The starting design is an 88-residue minibinder set against a 3'-phosphoesterase, possibly one domain of the full protein. All structures and outcomes here are computational predictions, not measured results.

Target sequence: MGKLKGYTKKRNFSQSPEPKPKTVRSGDFPPGEQGRFVVQEHHARRLHWDFRLEMDGVLKSWALPKGPPREKGERRLAVEVEDHPLEYMNFQGVIPEGNYGAGKGIIWDRGLYALLEKKPGKIKAVLRGERLQGAFLLVKRGKEENQWLMIKYQ

Starting design: DLAELIVKNADLLANEDGIEEFIEAFRENGYEISEDDADNARSAFKDLREEGFDPYEIALSVAVILPPDPDQDEIDELRDSVEELRRQ

The two are predicted to dock like this:
């Protein structure tokens, strides 16, 4: 699918355990509906967390250098990266050296989210995970097109 | 600096109309703020105000949307800097 060209381009599936995209069934995900989310802790060259939302048939994805906000009022940088296939929701394992994103990934949190608002540069959602619970706002910021701010507001 | 701007101007955000004056205070202090960044700041201001955040908490969030890109360490330190200045 064209939405996953960035994911596929960066990976060599014969040398990486990361899931190869499958045919994805299209689905609408309008405001007021629920989807799945995952946060994956990635022990790479630099420790970071990856926050992903099931949306529009893919996992919309952000890298969080210091992880997601956990307390009301916390603000965390979120760097938007390529969309991931839905199969990545459950990925855990070692990506071998020499591949994009080499390192060990584990699931740090997962659960459902309810979308409250979505527009270009803004996502407002309630997360119901084991670690992340409450209302979150993601807002684009700064000069770089892929920079967002993730705020826990409840 | 950013913390001083917040302390001087956060009370503007107690009012529904205060976001425009807050943005202008940043421009007057030499920050170049794109219309996209201003719009995103206005949107965040509205949401955070509706949730009942006090003006300083709103300012801490809005101020990192508006100006040049502070890194995560600078964002983390900003709250402490604002609190230190408020004690003075």
């Amino acid at each position: 699918m064209g939405k996953l060209k960035g994911y596929t381009k960066k990976r060599n599936f014969s040398q990486s355990p990361e899931p190869k995209p499958k045919t994805v069934r299209s689905g609408d995900f309008p405001p007021g509906e629920q989807g799945r989310f995952v946060v994956q802790e990635h022990h790479a060259r630099r420790l970071h967390w990856d926050f992903r939302l099931e949306m529009d048939g893919v996992l919309k994805s952000w890298a969080l250098p210091k992880g997601p906000p956990r307390e009301k009022g916390e603000r965390r940088l979120a760097v938007e990266v390529e969309d991931h296939p839905l199969e990545y929701m459950n990925f855990q394992g070692v990506i071998p050296e020499g591949n994009y994103g080499a390192g060990k990934g584990i699931i740090w949190d997962r659960g459902l989210y309810a979308l409250l608002e979505k527009k270009p540069g803004k996502i407002k959602a309630v997360l119901r995970g084991e670690r992340l619970q409450g209302a979150f706002l993601l807002v684009k910021r700064g000069k770089e097109e892929n920079q967002w701010l993730m705020i826990k507001y409840q | 600096d950013l913390a001083e701007l917040i302390v001087k101007n956060a009370d503007l955000l107690a009012n529904e109309d205060g976001i425009e004056e807050f943005i202008e205070a940043f421009r007057e202090n030499g920050y170049e703020i794109s219309e996209d960044d201003a719009d995103n700041a206005r949107s965040a201001f509205k949401d955070l105000r509706e949730e009942g955040f006090d003006p300083y908490e709103i300012a801490l969030s809005v101020a990192v949307i508006l100006p040049p890109d502070p890194d995560q360490d600078e964002i983390d330190e900003l709250r402490d800097s604002v609190e230190e200045l408020r004690r003075q």

The binder lies across several target strands and their adjoining loops. Its helix 3 runs past the target's Lys122, Lys124, Val139 and Tyr153, helix 4 covers Arg75 and Leu149, and helix 5 meets Lys66 and Leu77. Each step alters the incumbent, the best binder so far, and is judged against it.

## Step 1: positions 40 and 48

In helix 3, Asn40 rests on the target's Val139 and hydrogen-bonds to its Lys140 backbone, while Leu48 grazes its Tyr153. What follows from changing asparagine 40 to serine and leucine 48 to asparagine?

Result: The pair is strongly disfavored by the calculation, which cannot place the binder reliably. Either substitution could be responsible.

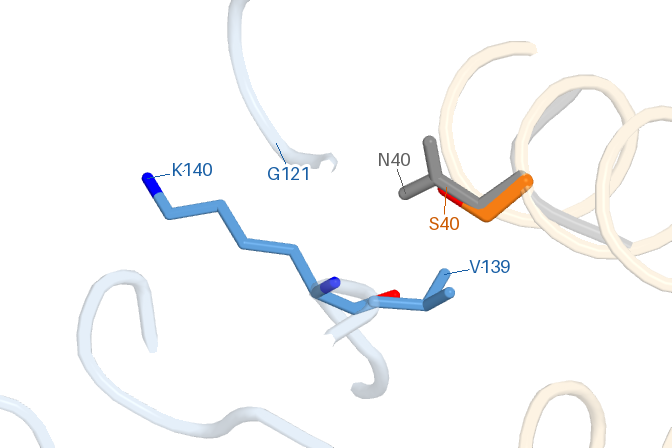
Asparagine 40 to serine near the target's Val139 and Lys140, with the old side chain gray, the new one orange and target residues blue. Here and below, any dashes link polar atoms that lie close in one sampled model; the text counts only contacts that most of the models share.

## Step 2: position 60

Leu60, in helix 4, leans against the target's Arg75. How does leucine 60 to tyrosine fare?

Result: The modelled interface deteriorates, and the binder's placement becomes uncertain. A rigid ring may fit here less well than leucine.

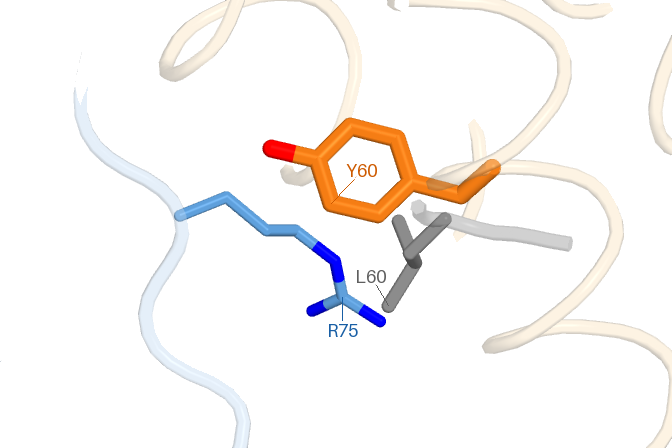
Leucine 60 to tyrosine beside the target's Arg75.

## Step 3: positions 61 and 72

Ser61, in helix 4, hydrogen-bonds to the target's Arg75. Gln72, in helix 5, touches the target's Lys66 and Arg76 and bonds to the backbone of Arg75 and Leu77. What about serine 61 to glutamine with glutamine 72 to aspartate?

Result: The calculation heavily disfavors them and yields no dependable arrangement. Both alter hydrogen bonding around Arg75, but their effects cannot be separated.

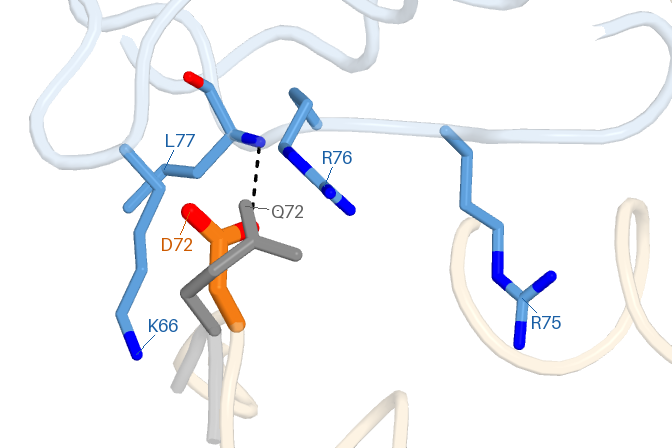
Glutamine 72 to aspartate among the target's Lys66, Arg75, Arg76 and Leu77.

## Step 4: position 51

Glu51, in helix 3, lies against the target's Tyr153 and hydrogen-bonds to its Gln154. What does glutamate 51 to arginine do?

Result: The modelled interface deteriorates sharply, leaving no trustworthy complex. Losing the acid probably costs that bond, and a positive charge may suit this lysine-rich surface poorly.

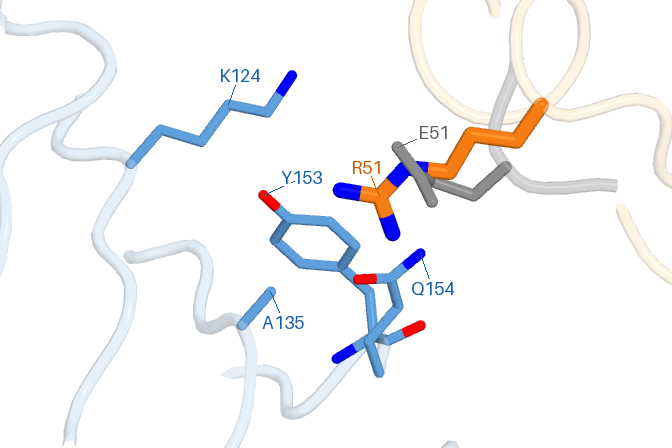
Glutamate 51 to arginine near the target's Lys124, Tyr153 and Gln154.

## Step 5: position 37

Asp37, in helix 3, touches the target's Gly142 and hydrogen-bonds to its backbone. What comes of aspartate 37 to asparagine?

Result: The calculation favors it, making this the new incumbent. Asn37 keeps the bond, while the binder's Phe53 gains contact with the target's Gly73, and its Val64 and Pro70 make new contacts with Arg141. A neutral amide, able to donate as well as accept hydrogen bonds, may suit exposed backbone better.

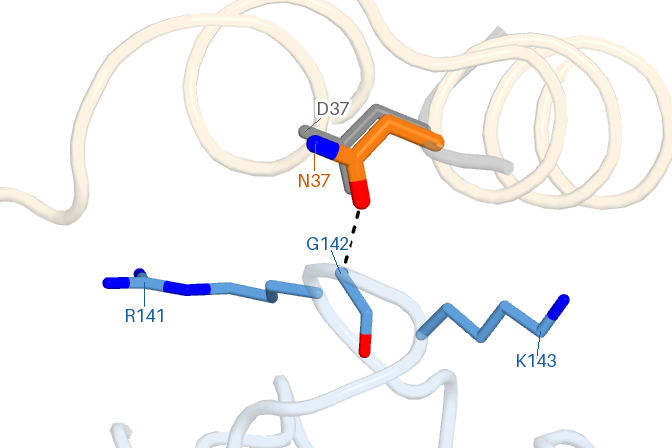
Aspartate 37 to asparagine beside the target's Arg141, Gly142 and Lys143.

## Step 6: position 53

Phe53, in the loop after helix 3, nestles among the target's Lys72, Gly73 and Tyr153. How does phenylalanine 53 to asparagine compare?

Result: It is strongly disfavored. The binder repositions, Asn53 only brushes the target's Pro31 and Gly32, and contacts with Gln154 and Arg141 are lost. The ring probably helps seat the binder.

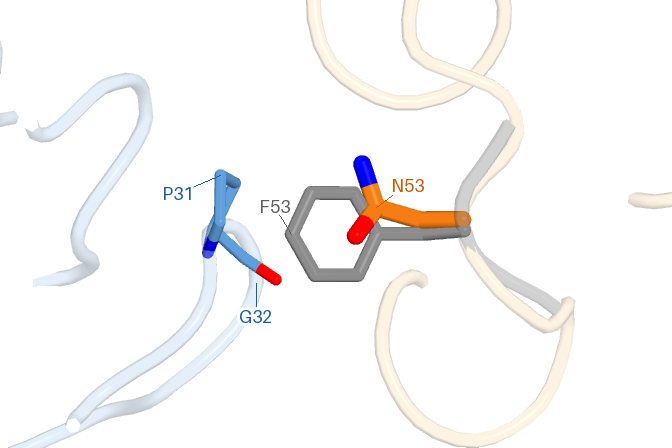
Phenylalanine 53 to asparagine with the target's Pro31 and Gly32.

## Step 7: positions 51 and 72

Glu51 meets the target's Tyr153 and Gln154, and Gln72 meets its Lys66 and the stretch from Arg75 to Leu77. What happens with glutamate 51 to histidine and glutamine 72 to aspartate?

Result: The modelled interface deteriorates greatly, with no reliable placement. Hydrogen bonds at both sites are at stake, so neither substitution can be singled out.

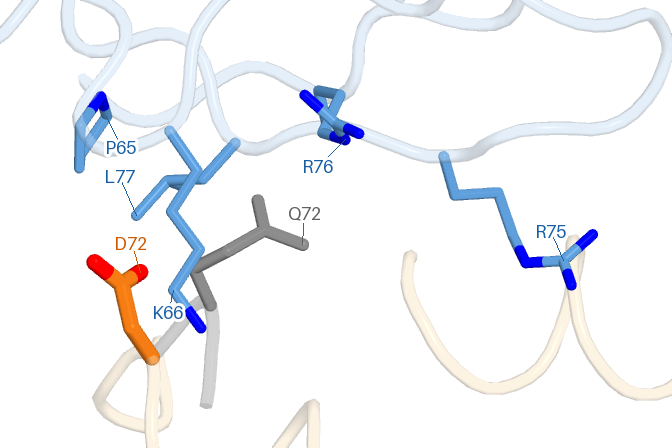
Glutamine 72 to aspartate near the target's Lys66, Arg75, Arg76 and Leu77.

## Step 8: position 71

Asp71, in the loop before helix 5, only skims the target's Leu77. What is the effect of aspartate 71 to tyrosine?

Result: The calculation strongly disfavors it and finds no convincing complex. So faint a contact does not explain this; the aspartate may instead stabilize the start of the binder's helix.

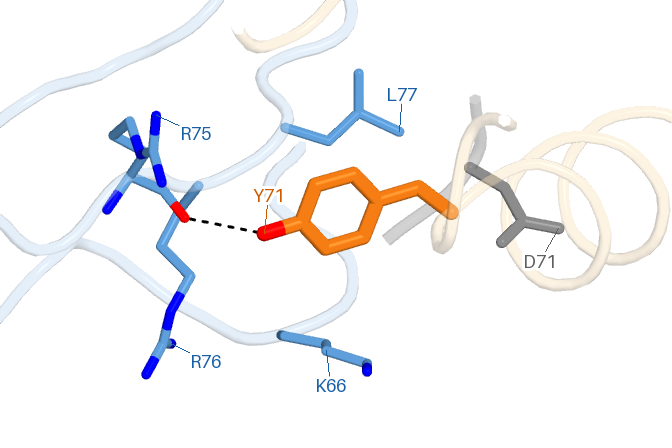
Aspartate 71 to tyrosine near the target's Lys66, Arg76 and Leu77.

## Step 9: positions 72 and 79

Gln72 bonds to the backbone of the target's Arg75 and Leu77. Further along helix 5, Arg79 sits near the like-charged Arg75. What about glutamine 72 to aspartate with arginine 79 to glutamate?

Result: The modelled interface improves, and both substitutions enter the incumbent. Asp72 keeps the Leu77 bond and Glu79 forms a salt bridge with Arg75, although the binder's Asp69 loses its bridge to Arg141. Turning repulsion into attraction plausibly helps, especially as Asp72 fared badly with other partners, but neither substitution is tested alone.

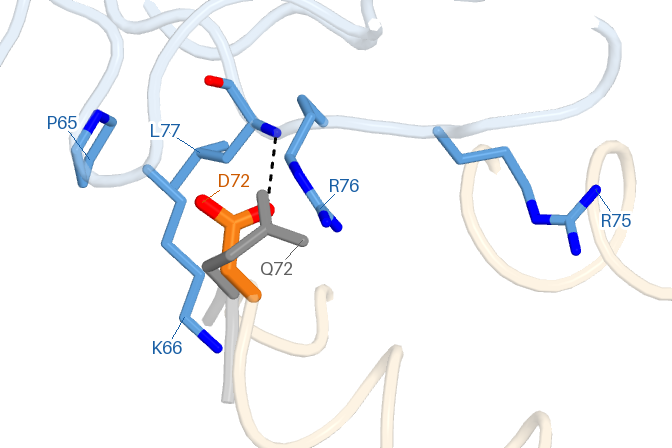
Glutamine 72 to aspartate amid the target's Lys66, Arg75, Arg76 and Leu77.

## Step 10: position 64

Val64, in helix 4, touches the target's Leu149 and makes a backbone hydrogen bond to its Arg141. How does valine 64 to isoleucine fare?

Result: It is favored and joins the incumbent. Ile64 stays against Leu149, though the backbone bond disappears, as does a salt bridge from the binder's Asp76 to the target's Arg76. The contacts do not explain the gain, but an extra carbon may fill the space more snugly.

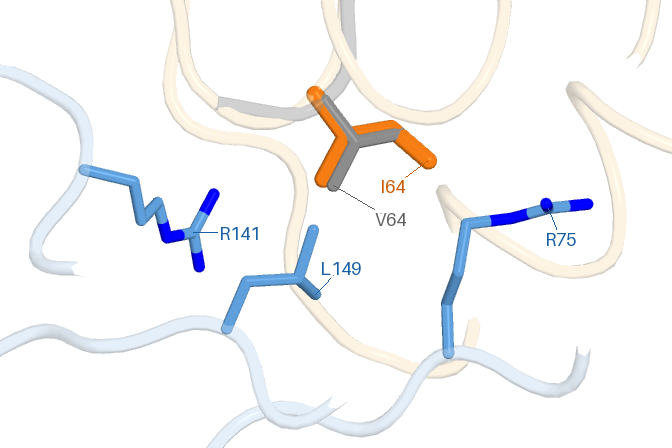
Valine 64 to isoleucine among the target's Arg75, Arg141 and Leu149.

## Step 11: positions 51 and 61

Glu51 hydrogen-bonds to the target's Gln154, and Ser61 to its Arg75. What do glutamate 51 to histidine and serine 61 to aspartate do together?

Result: The modelled interface is essentially level, so the incumbent stays. His51 touches Tyr153 and Gln154 without the hydrogen bond. Asp61 reaches the target's Ile151 and forms a salt bridge with Arg75, while the binder's Glu57 loses its own. Gains and losses may cancel.

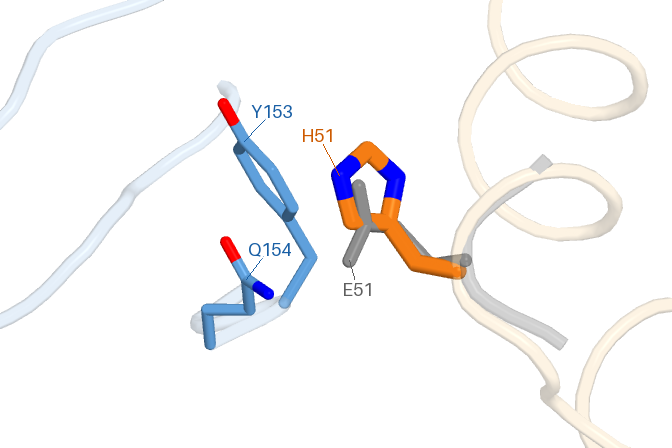
Glutamate 51 to histidine beside the target's Tyr153 and Gln154.

## Step 12: position 51

Glu51 still lies against the target's Tyr153 and bonds to Gln154. What does glutamate 51 to histidine do alone?

Result: The calculation disfavors it. His51 retains only the Tyr153 contact, suggesting that the Gln154 bond or the negative charge matters. By comparison, Asp61 appears to have offset this cost in step 11.

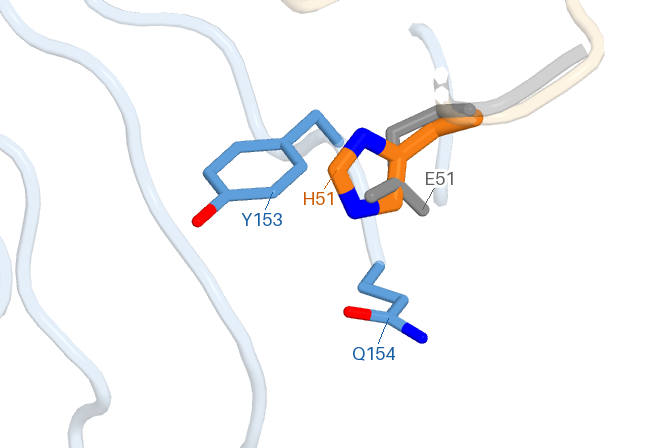
Glutamate 51 to histidine with the target's Tyr153 and Gln154.

## Step 13: position 47

Asp47, in helix 3, forms salt bridges with the target's Lys122 and Lys124, but also lies near its acidic Glu117. What follows from aspartate 47 to serine?

Result: The modelled interface deteriorates severely. Ser47 scarcely reaches the lysines, the binder moves, and its Ser43, Glu51 and Glu57 lose contacts. The salt bridges seem to outweigh any repulsion from Glu117.

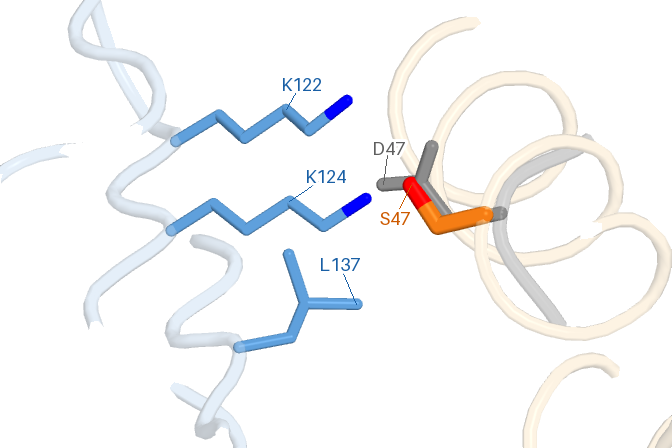
Aspartate 47 to serine near the target's Lys122, Lys124 and Leu137.

## Step 14: positions 40 and 60

Asn40 sits against the target's Val139 and Lys140, and Leu60 against its Arg75. How do asparagine 40 to glutamate and leucine 60 to tryptophan compare?

Result: They are heavily disfavored, and no credible placement emerges. Both side chains grow, so crowding at either site is possible.

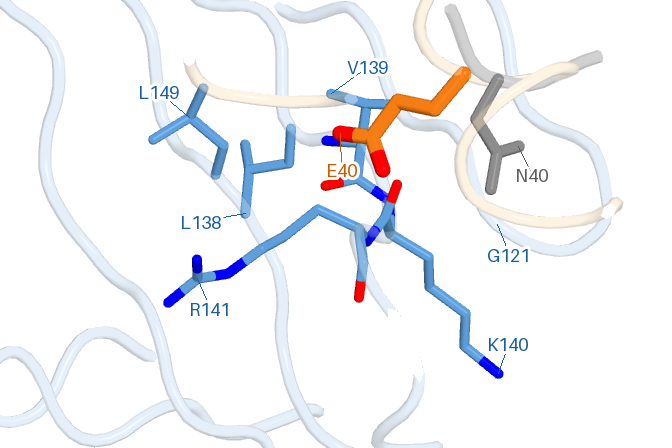
Asparagine 40 to glutamate near the target's Val139, Lys140 and Arg141.

## Step 15: positions 40 and 64

Asn40 touches the target's Val139 and bonds to its Lys140 backbone, while Ile64 covers its Leu149. What about asparagine 40 to serine with isoleucine 64 to alanine?

Result: The modelled interface deteriorates. Ser40 keeps the bond but not the close packing, Ala64 still meets Leu149, and the binder's Ile65 and Pro67 lose contacts along the target's Arg141 to Lys143 loop. Either smaller side chain may leave a gap.

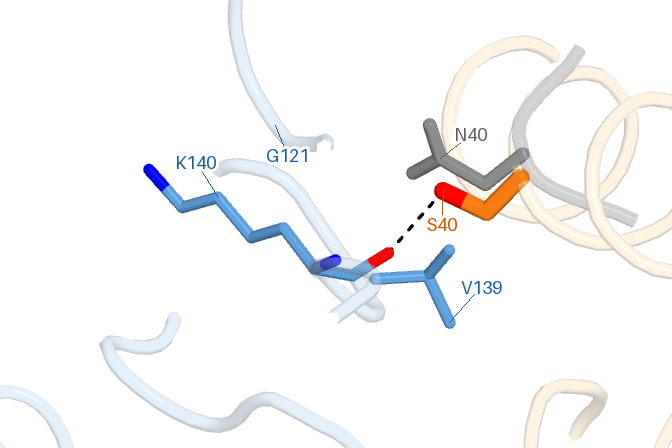
Asparagine 40 to serine beside the target's Gly121, Val139 and Lys140.

## Step 16: positions 53 and 60

Phe53 meets the target's Lys72, Gly73 and Tyr153, and Leu60 meets its Arg75. What comes of phenylalanine 53 to tryptophan with leucine 60 to arginine?

Result: The calculation strongly disfavors the pair. Trp53 trades Lys72 for the target's Ile151 and bonds to the Tyr153 backbone, while Arg60 brings positive charge against Arg75. That repulsion is a likely cost, though tryptophan may contribute.

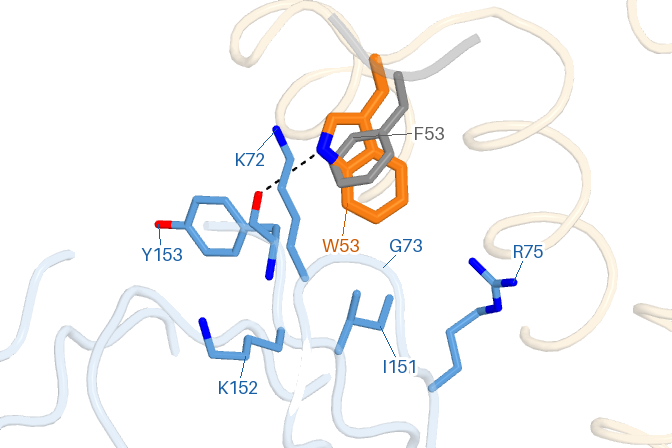
Phenylalanine 53 to tryptophan among the target's Lys72, Gly73, Ile151 and Tyr153.

## Step 17: position 64

Ile64 rests on the target's Leu149. What does isoleucine 64 to tyrosine do?

Result: A large deterioration of the modelled interface follows. Tyr64 touches Leu149 and Arg141, but the binder's Pro67 and Asp69 lose contact with the target's Lys143 and Gly142, respectively. The ring may be too bulky, pushing the loops apart.

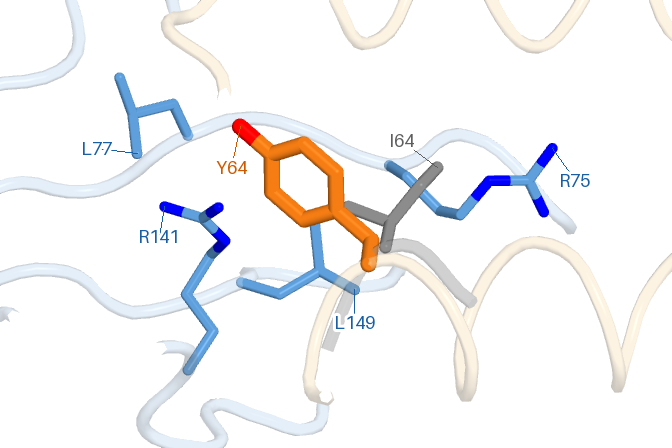
Isoleucine 64 to tyrosine near the target's Arg75, Arg141 and Leu149.

## Step 18: position 60

Leu60 lies along the target's Arg75. How does leucine 60 to phenylalanine fare?

Result: It is disfavored. Phe60 keeps the contact and the binder's Ile64 gains one with Arg75, but its Glu57 loses the salt bridge there. Together with step 2, this suggests the trouble is the ring rather than tyrosine's hydroxyl.

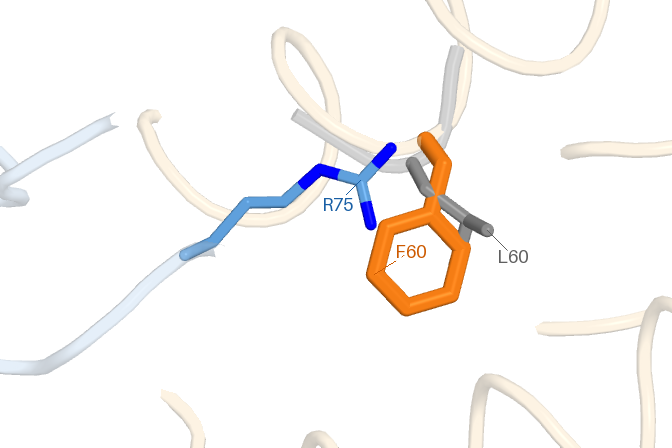
Leucine 60 to phenylalanine against the target's Arg75.

## What the target wants

The best design is the incumbent from step 10, carrying Asn37, Ile64, Asp72 and Glu79. The calculation favors it far above the start and models its interface with confidence.

Final design: DLAELIVKNADLLANEDGIEEFIEAFRENGYEISEDNADNARSAFKDLREEGFDPYEIALSVAIILPPDPDDDEIDELEDSVEELRRQ

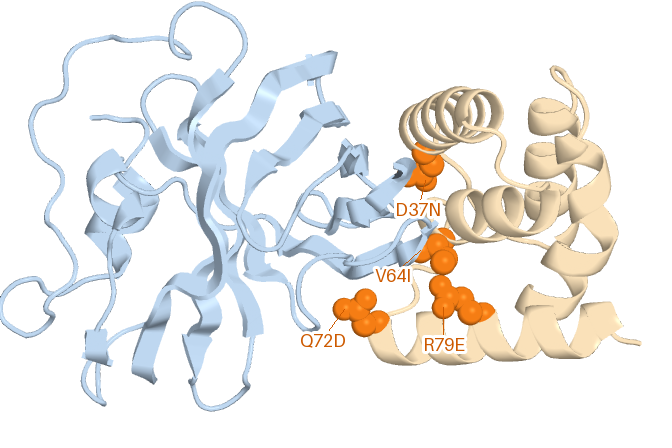
The whole final complex, with the target pale blue, the binder pale orange and side chains that differ from the start as orange spheres.

The predictions favor acidic side chains facing this largely basic surface. The binder's Asp47 pairs with the target's Lys122 and Lys124, its Glu57 and Glu79 with Arg75, and its Asp73 and Asp76 with Lys66. They also favor keeping Glu51 beside the target's Gln154 and Asp71 in the binder's loop, while Asp72 is supported only alongside Glu79. Where the binder meets backbone at the target's Lys140 and Gly142, neutral amides do well at positions 40 and 37, though the evidence at 40 comes only from paired substitutions.

For packing, the predictions favor phenylalanine at binder position 53 against the target's Tyr153, leucine at 60 against Arg75, and isoleucine at 64 against Leu149. They argue against aromatic rings at 60, 64 and 71, small neutral polar replacements at 47 and 53, arginine or histidine at 51, and probably any positive charge near the target's Arg75.